# Designing a minibinder against Orientia purine nucleoside phosphoramidase

Let's start with the surface our binder covers on this Orientia enzyme, purine nucleoside phosphoramidase: a strand with its flanking loops, part of a helix, and the C-terminal tail.

Here is the target: MSIVTKSLSYDRNNVFAKILRNELSANIVYKDNKILAFHDINPIASTHILVIPNGEYIDYCDFLSKASSDDICHYFSTINSMVKQFKLDQSGFKLVTHNGKGGGQEIPHFHTHIISNQKIESN

And our 93-residue starting binder: SELEVKVTYDAEKDIVSVEVKDEDGKPVDDAYIIAPSEDNIRLSLRYDDDFTPEQYLDGFKGVPILEEEVDDDGWVSVTFPKSAANFTATLTN

This is the structural model for those sequences.
Amino acid sequence: MSIVTKSLSYDRNNVFAKILRNELSANIVYKDNKILAFHDINPIASTHILVIPNGEYIDYCDFLSKASSDDICHYFSTINSMVKQFKLDQSGFKLVTHNGKGGGQEIPHFHTHIISNQKIESN
Amino acid sequence: SELEVKVTYDAEKDIVSVEVKDEDGKPVDDAYIIAPSEDNIRLSLRYDDDFTPEQYLDGFKGVPILEEEVDDDGWVSVTFPKSAANFTATLTN
């Protein structure tokens, strides 16, 4: 089996890379040294958040193949923390990753959508 | 040592911004969550061994805090009105 991902390089000019460098603004929901989450500018539901690792991973397979076990665990544990803090786990939510052209991926930086018909509330 | 937490609110865009810096003005990548509501903002900060939750909360004394919470998952949270959401809190240990 050939390693196809080695023939592709991460495109640092993608929109999410620019957001990570503060070259484009985003409505930030969560930030730490490994992860950024922000509202989708074109939401399809009452809550539509994008979650990205800061690292340069093209897609799901690239992330799972190259990130450390600790970083992978942190990524999904942080999503769990966000949905609990926003109480989305009570009414329900979807986690969606579009992978590759056939999966409808438009931005070549690994990301997960958090989608819910429930609004985020602070109280 | 100390940390500076600067909160700014852009009322035109309804966007809250948070900057965390050390005493030298250098950015620190501390975790935070921003949860706005119609009139209020809840800011949650991840505490660790460097600052106790009480030291975090003391840093916000001068802000009209509506609610405070410390949870077992390592978050200290403060809720304040959007009308007061332009301030700098200083955390000291």

Every structure and every effect on binding you'll hear about comes from computation, with no experiment behind it. Each variant builds on the best design so far, and residues are the binder's unless I say target.

## I to V at position 34, A to L at position 35

We put in V34 and L35, and predicted binding is diminished. In the binder's third strand, I34 makes a backbone hydrogen bond with target V29, and A35 rests against target F86. The variant has no reliable placement, so I can't blame either replacement. We keep neither.

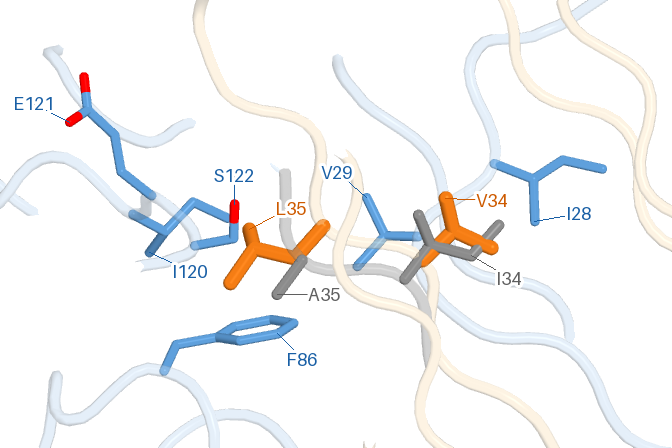
Replacements V34 and L35 near target V29 and F86, with old side chains gray, new ones orange and target residues blue. Each close-up shows one of several predicted models, with close polar atoms joined by dashes; the text counts only contacts that most of the models share.

## D to H at position 29, S to T at position 44

At first look, H29 with T44 seems to hurt modelled binding. Loop residue D29 lies against target N33, while S44, in the fourth strand, grazes target Q85. No dependable complex emerges to explain the decline, so we move on.

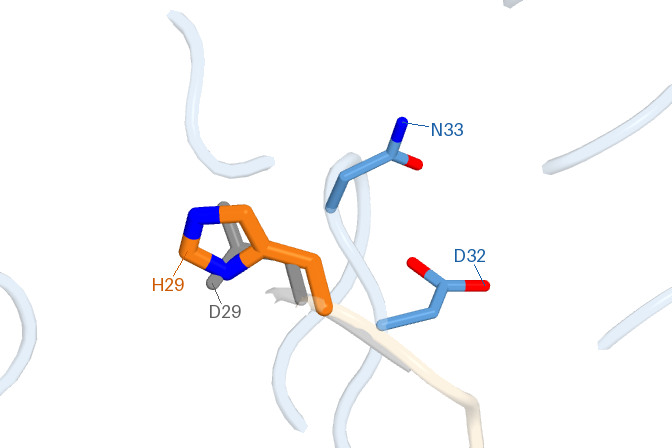
D to H at position 29, near target D32 and N33.

## D to S at position 29, Y to T at position 32

Introduce S29 and T32, and you get a predicted decline in binding. Y32 meets target K31 through both packing and a backbone hydrogen bond. Threonine may offer too little surface, but D29 changes too and the placement is uncertain. Both are dropped.

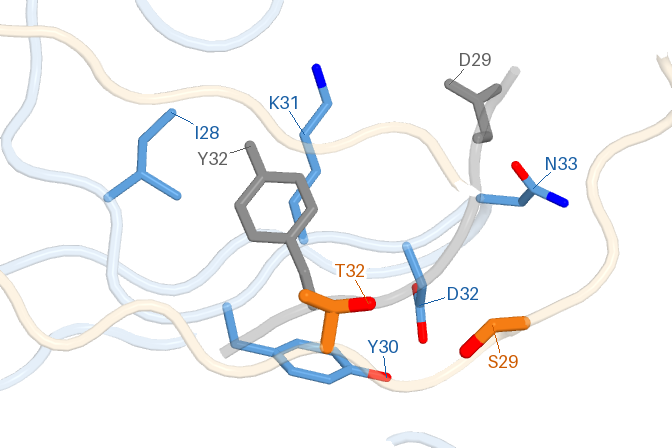
Replacements S29 and T32 near target K31 and N33.

## I to V at position 33, A to R at position 35

Modelled with the target, the V33 and R35 variant is seemingly a weaker binder. I33 sits against target Y30, Q85 and F86. Valine might underfill that largely nonpolar patch, or arginine's charge might sit poorly near it. Without a trustworthy complex we can't tell, and we discard both.

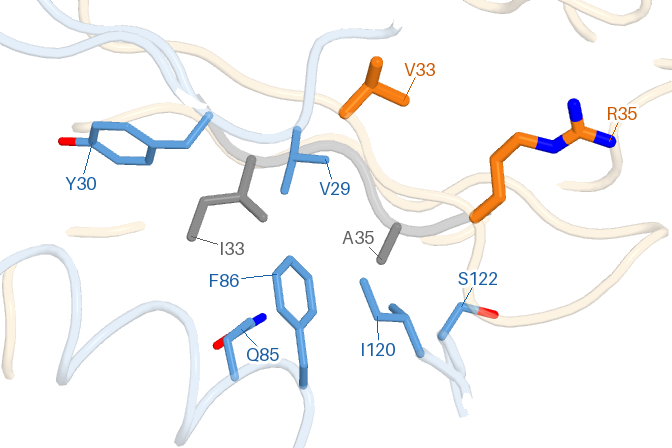
Replacements V33 and R35, laid onto the earlier design's pose, near target Y30, Q85 and F86.

## I to L at position 15, I to V at position 34

With L15 and V34 in place, predicted binding is weaker than for the best design so far. I15, in the second strand, only brushes target N27. V34 is the shared suspect in two uncertain complexes now, although valine can make the same backbone bond. Neither stays.

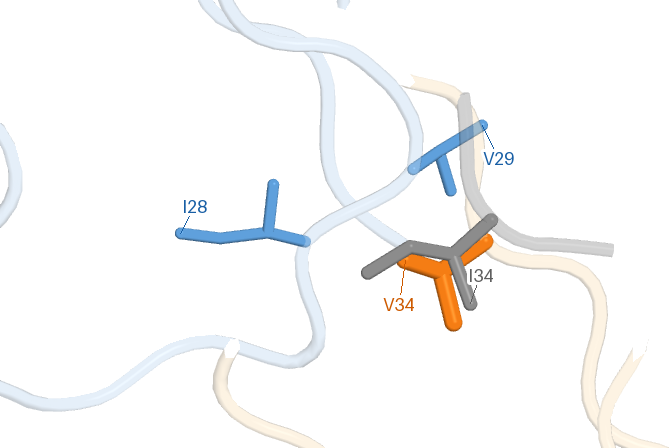
I to V at position 34, near target I28 and V29.

## A to W at position 35, P to A at position 36

We try W35 and A36, and computed binding falls. Tryptophan may crowd target F86, and losing the proline, which skims target I120 and S122, may loosen the strand. Those are guesses, since the variant finds no convincing position. We leave it.

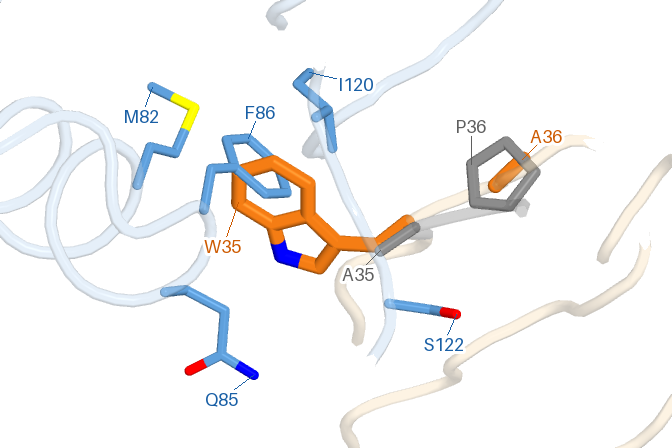
Replacements W35 and A36, laid onto the earlier design's pose, near target F86, I120 and S122.

## A to S at position 31, Y to E at position 32

A quick look at S31 with E32 suggests they hurt predicted binding. Loop residue A31 leans on target Y30, so both replacements make packing residues more polar. The placement is again unreliable, and we keep neither.

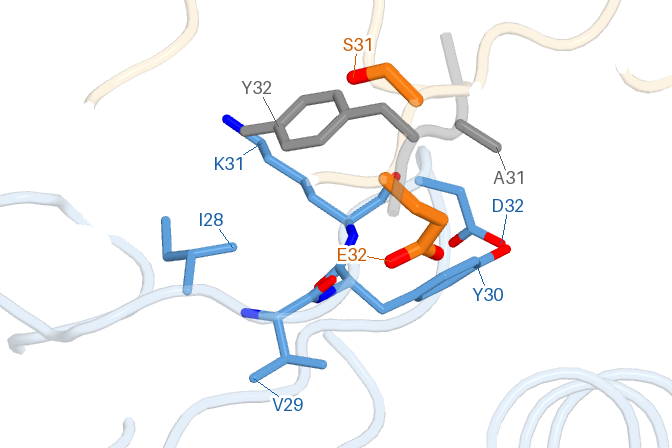
Replacements S31 and E32, laid onto the earlier design's pose, near target Y30 and K31.

## Y to E at position 32

Introduce E32 alone, and predicted binding declines, so it goes. You might expect glutamate to attract target K31, yet no credible complex forms. I infer that tyrosine's broad ring against the lysine is worth more than an opposite charge.

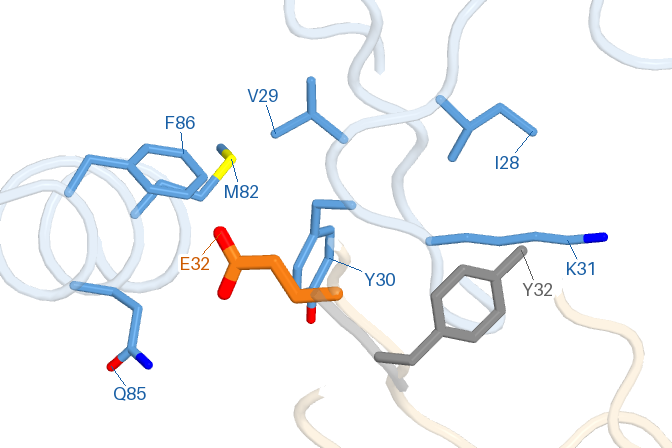
Y to E at position 32, laid onto the earlier design's pose, near target I28 and K31.

## I to L at position 15, R to K at position 42

The L15 and K42 variant, modelled in complex, seems no different as a binder. Leucine settles against target N27, and lysine, in the fourth strand, touches target S122 as arginine does. We carry neither forward, but L15 looks tolerable, which casts more suspicion on V34.

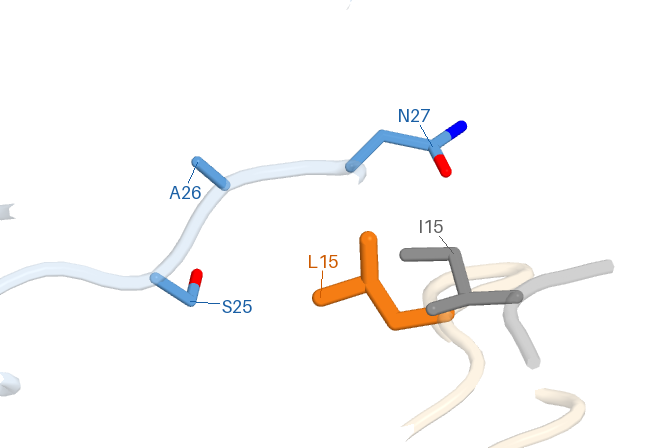
I to L at position 15, near target S25, A26 and N27.

## V to D at position 28, A to Q at position 35

With D28 and Q35 in place, predicted binding is stronger, and this becomes the best design so far. Loop position 28 has no lasting target contact either way. Q35 keeps alanine's contact with target F86, reaches target I120 and S122, and hydrogen-bonds to that isoleucine's backbone. An uncharged amide, which leucine, arginine and tryptophan lack, plausibly suits the tail, though D28 may contribute.

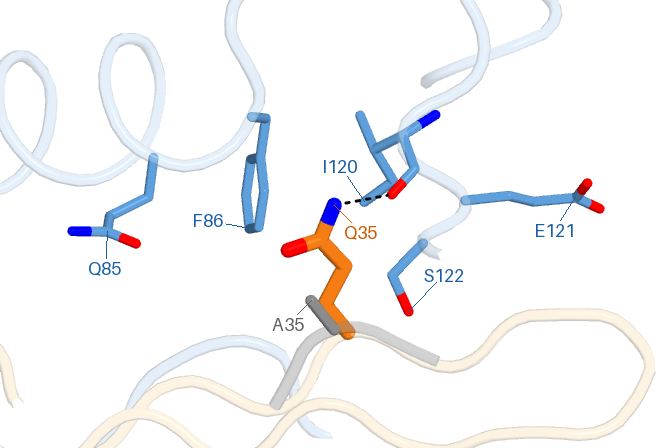
A to Q at position 35, near target F86, I120 and S122.

## D to F at position 73

We put in F73, and predicted binding is greatly diminished. In the best design so far, loop residue D73 forms a salt bridge with target K84. Phenylalanine makes no stable contact in return. That charge pair probably matters a lot, and D73 stays.

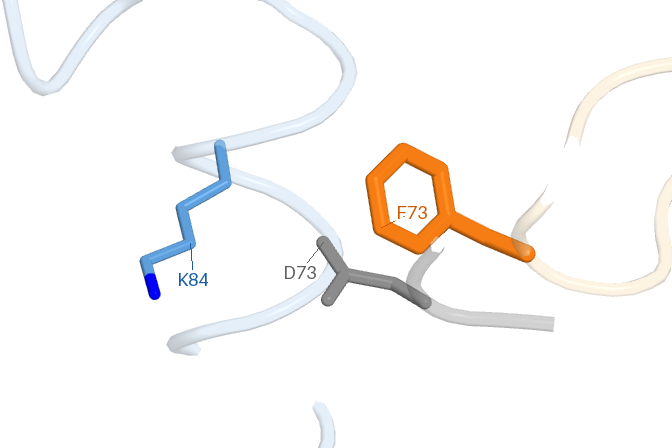
D to F at position 73, near target K84.

## I to K at position 15, I to M at position 33

On first inspection, K15 with M33 seems to help modelled binding. Methionine keeps the contacts with target Y30, Q85 and F86 and adds target S81 and M82, presumably because its flexible chain reaches farther along the helix. K15 grazes target S25, A26 and N27, where I15 holds no steady contact. We can't split the credit, and both go forward.

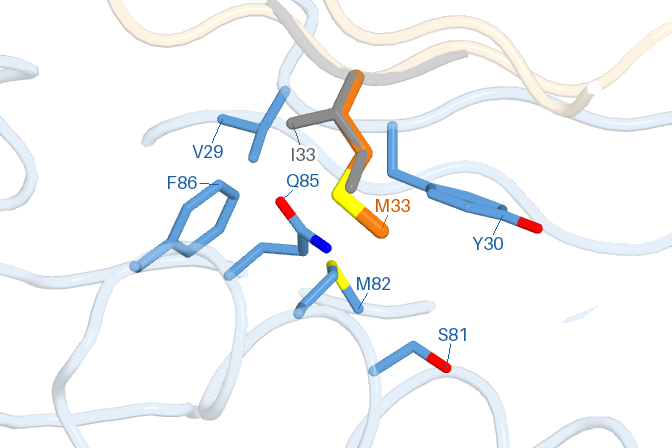
I to M at position 33, near target Y30, S81, M82, Q85 and F86.

## Y to G at position 32, T to N at position 79

Introduce G32 and N79, and you get a steep predicted decline, with no reliable placement. Glycine removes the ring beside target K31 and tends to destabilize strands. T79, in the sixth strand, only skims target S122, so I suspect the glycine. Neither is kept.

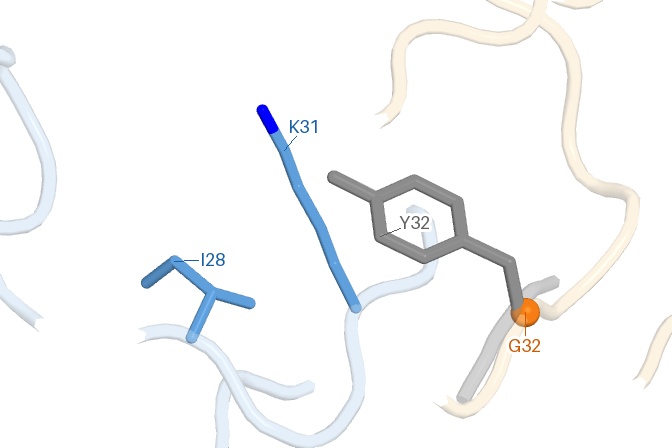
Y to G at position 32, near target I28 and K31.

## M to F at position 33, S to T at position 37

In the modelled complex, the F33 and T37 variant looks a much weaker binder. Phenylalanine touches the same target residues as methionine, but W75 loses target Q85, and loop position 37 loses target E121. The rigid ring may disturb its neighbours, or threonine may shift the loop. We drop both.

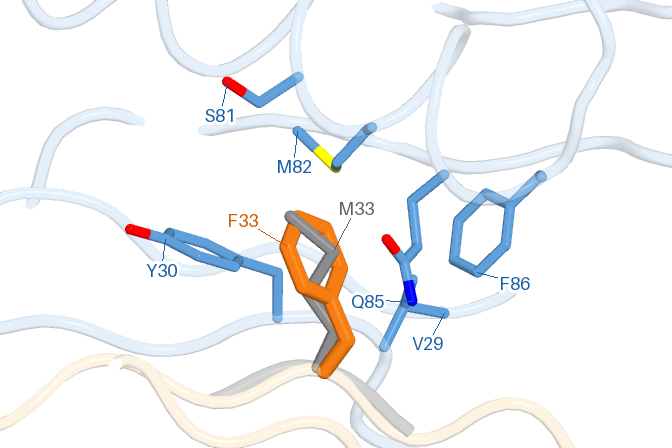
M to F at position 33, near target Y30, M82, Q85 and F86.

## P to Q at position 36

With Q36 in place, predicted binding is stronger than for the best design so far, so we adopt it. Proline grazes target E121, and glutamine brushes target N27, I120, E121 and S122. Such light contacts explain little; perhaps the strand benefits from losing proline's constraint.

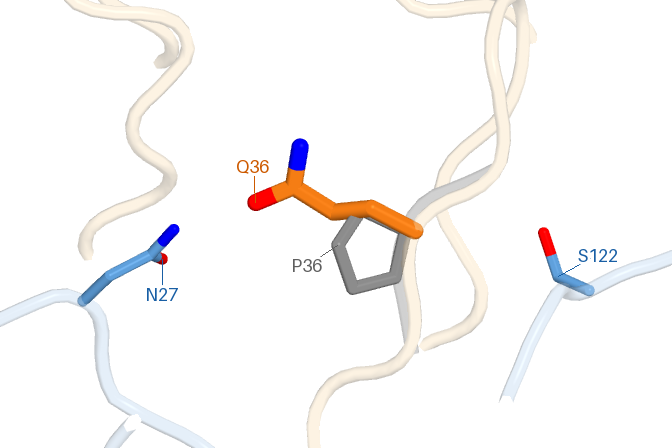
P to Q at position 36, near target N27 and S122.

## K to R at position 15, R to Y at position 42

We try R15 and Y42, and computed binding drops. Arginine keeps the hydrogen bond that K15 now makes to target S25 and adds packing against target A26 and N27. Tyrosine retains target S122 and adds target N123. The extra contacts don't explain the loss, and neither replacement stays.

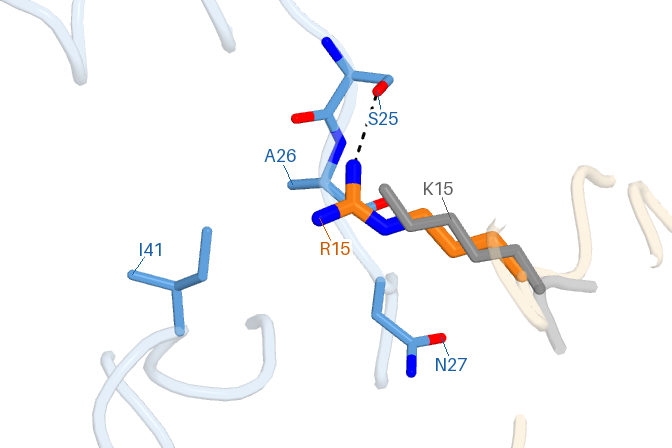
K to R at position 15, near target S25, A26 and N27.

## D to Y at position 30, Y to I at position 56

At a glance, Y30 with I56 seems to help predicted binding, and we keep both. Loop position 30 only grazes target K31, before and after, and position 56, in the binder's helix, makes no steady contact. Elsewhere, Y32 gains target I28 while A31 loses target Y30. The effect may be indirect.

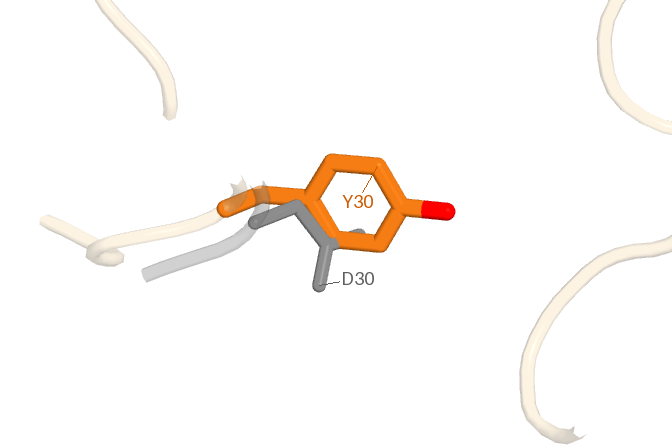
D to Y at position 30, with no target residue close enough to draw.

## What this target wants from a binder

That variant is the overall best, carrying K15, D28, Y30, M33, Q35, Q36 and I56. Its predicted binding far exceeds the starting design's, and its interface is modelled with confidence.

Here is its sequence: SELEVKVTYDAEKDKVSVEVKDEDGKPDDYAYMIQQSEDNIRLSLRYDDDFTPEQILDGFKGVPILEEEVDDDGWVSVTFPKSAANFTATLTN

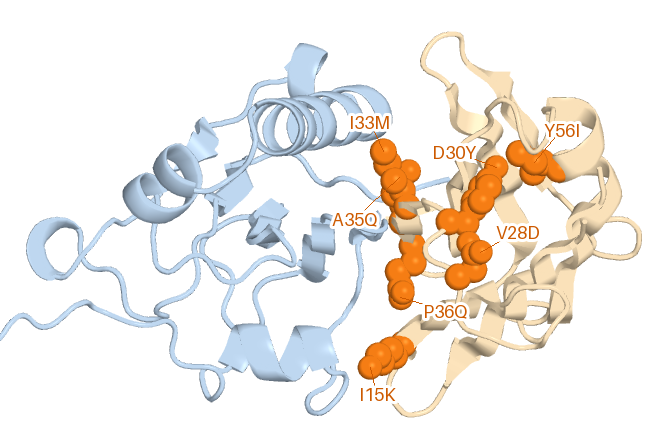
The final complex, with the target pale blue, the binder pale orange and side chains that differ from the start as orange spheres.

The predictions favor a binder strand paired with the target's, through backbone bonds from Y32 to target K31 and from I34 to target V29. Along it, they favor tyrosine's ring at 32, flexible, nonpolar methionine at 33 against the target's helix, isoleucine at 34, an amide at 35 reaching the tail's backbone, and glutamine over proline at 36.

Around that strand, they favor an acidic residue at 73 facing target K84. The final model also has W75 against target Y30, serines at 44 and 77 hydrogen-bonding to target Q85, and D29, S37 and R42 touching target N33, E121 and S122 respectively.

The clearest things to avoid are glutamate at 32 and phenylalanine at 73. Tested only in pairs, but also suspect, are small residues at 32, valine or phenylalanine at 33, valine at 34, and leucine, arginine or tryptophan at 35. And remember that more contacts alone don't guarantee better predicted binding.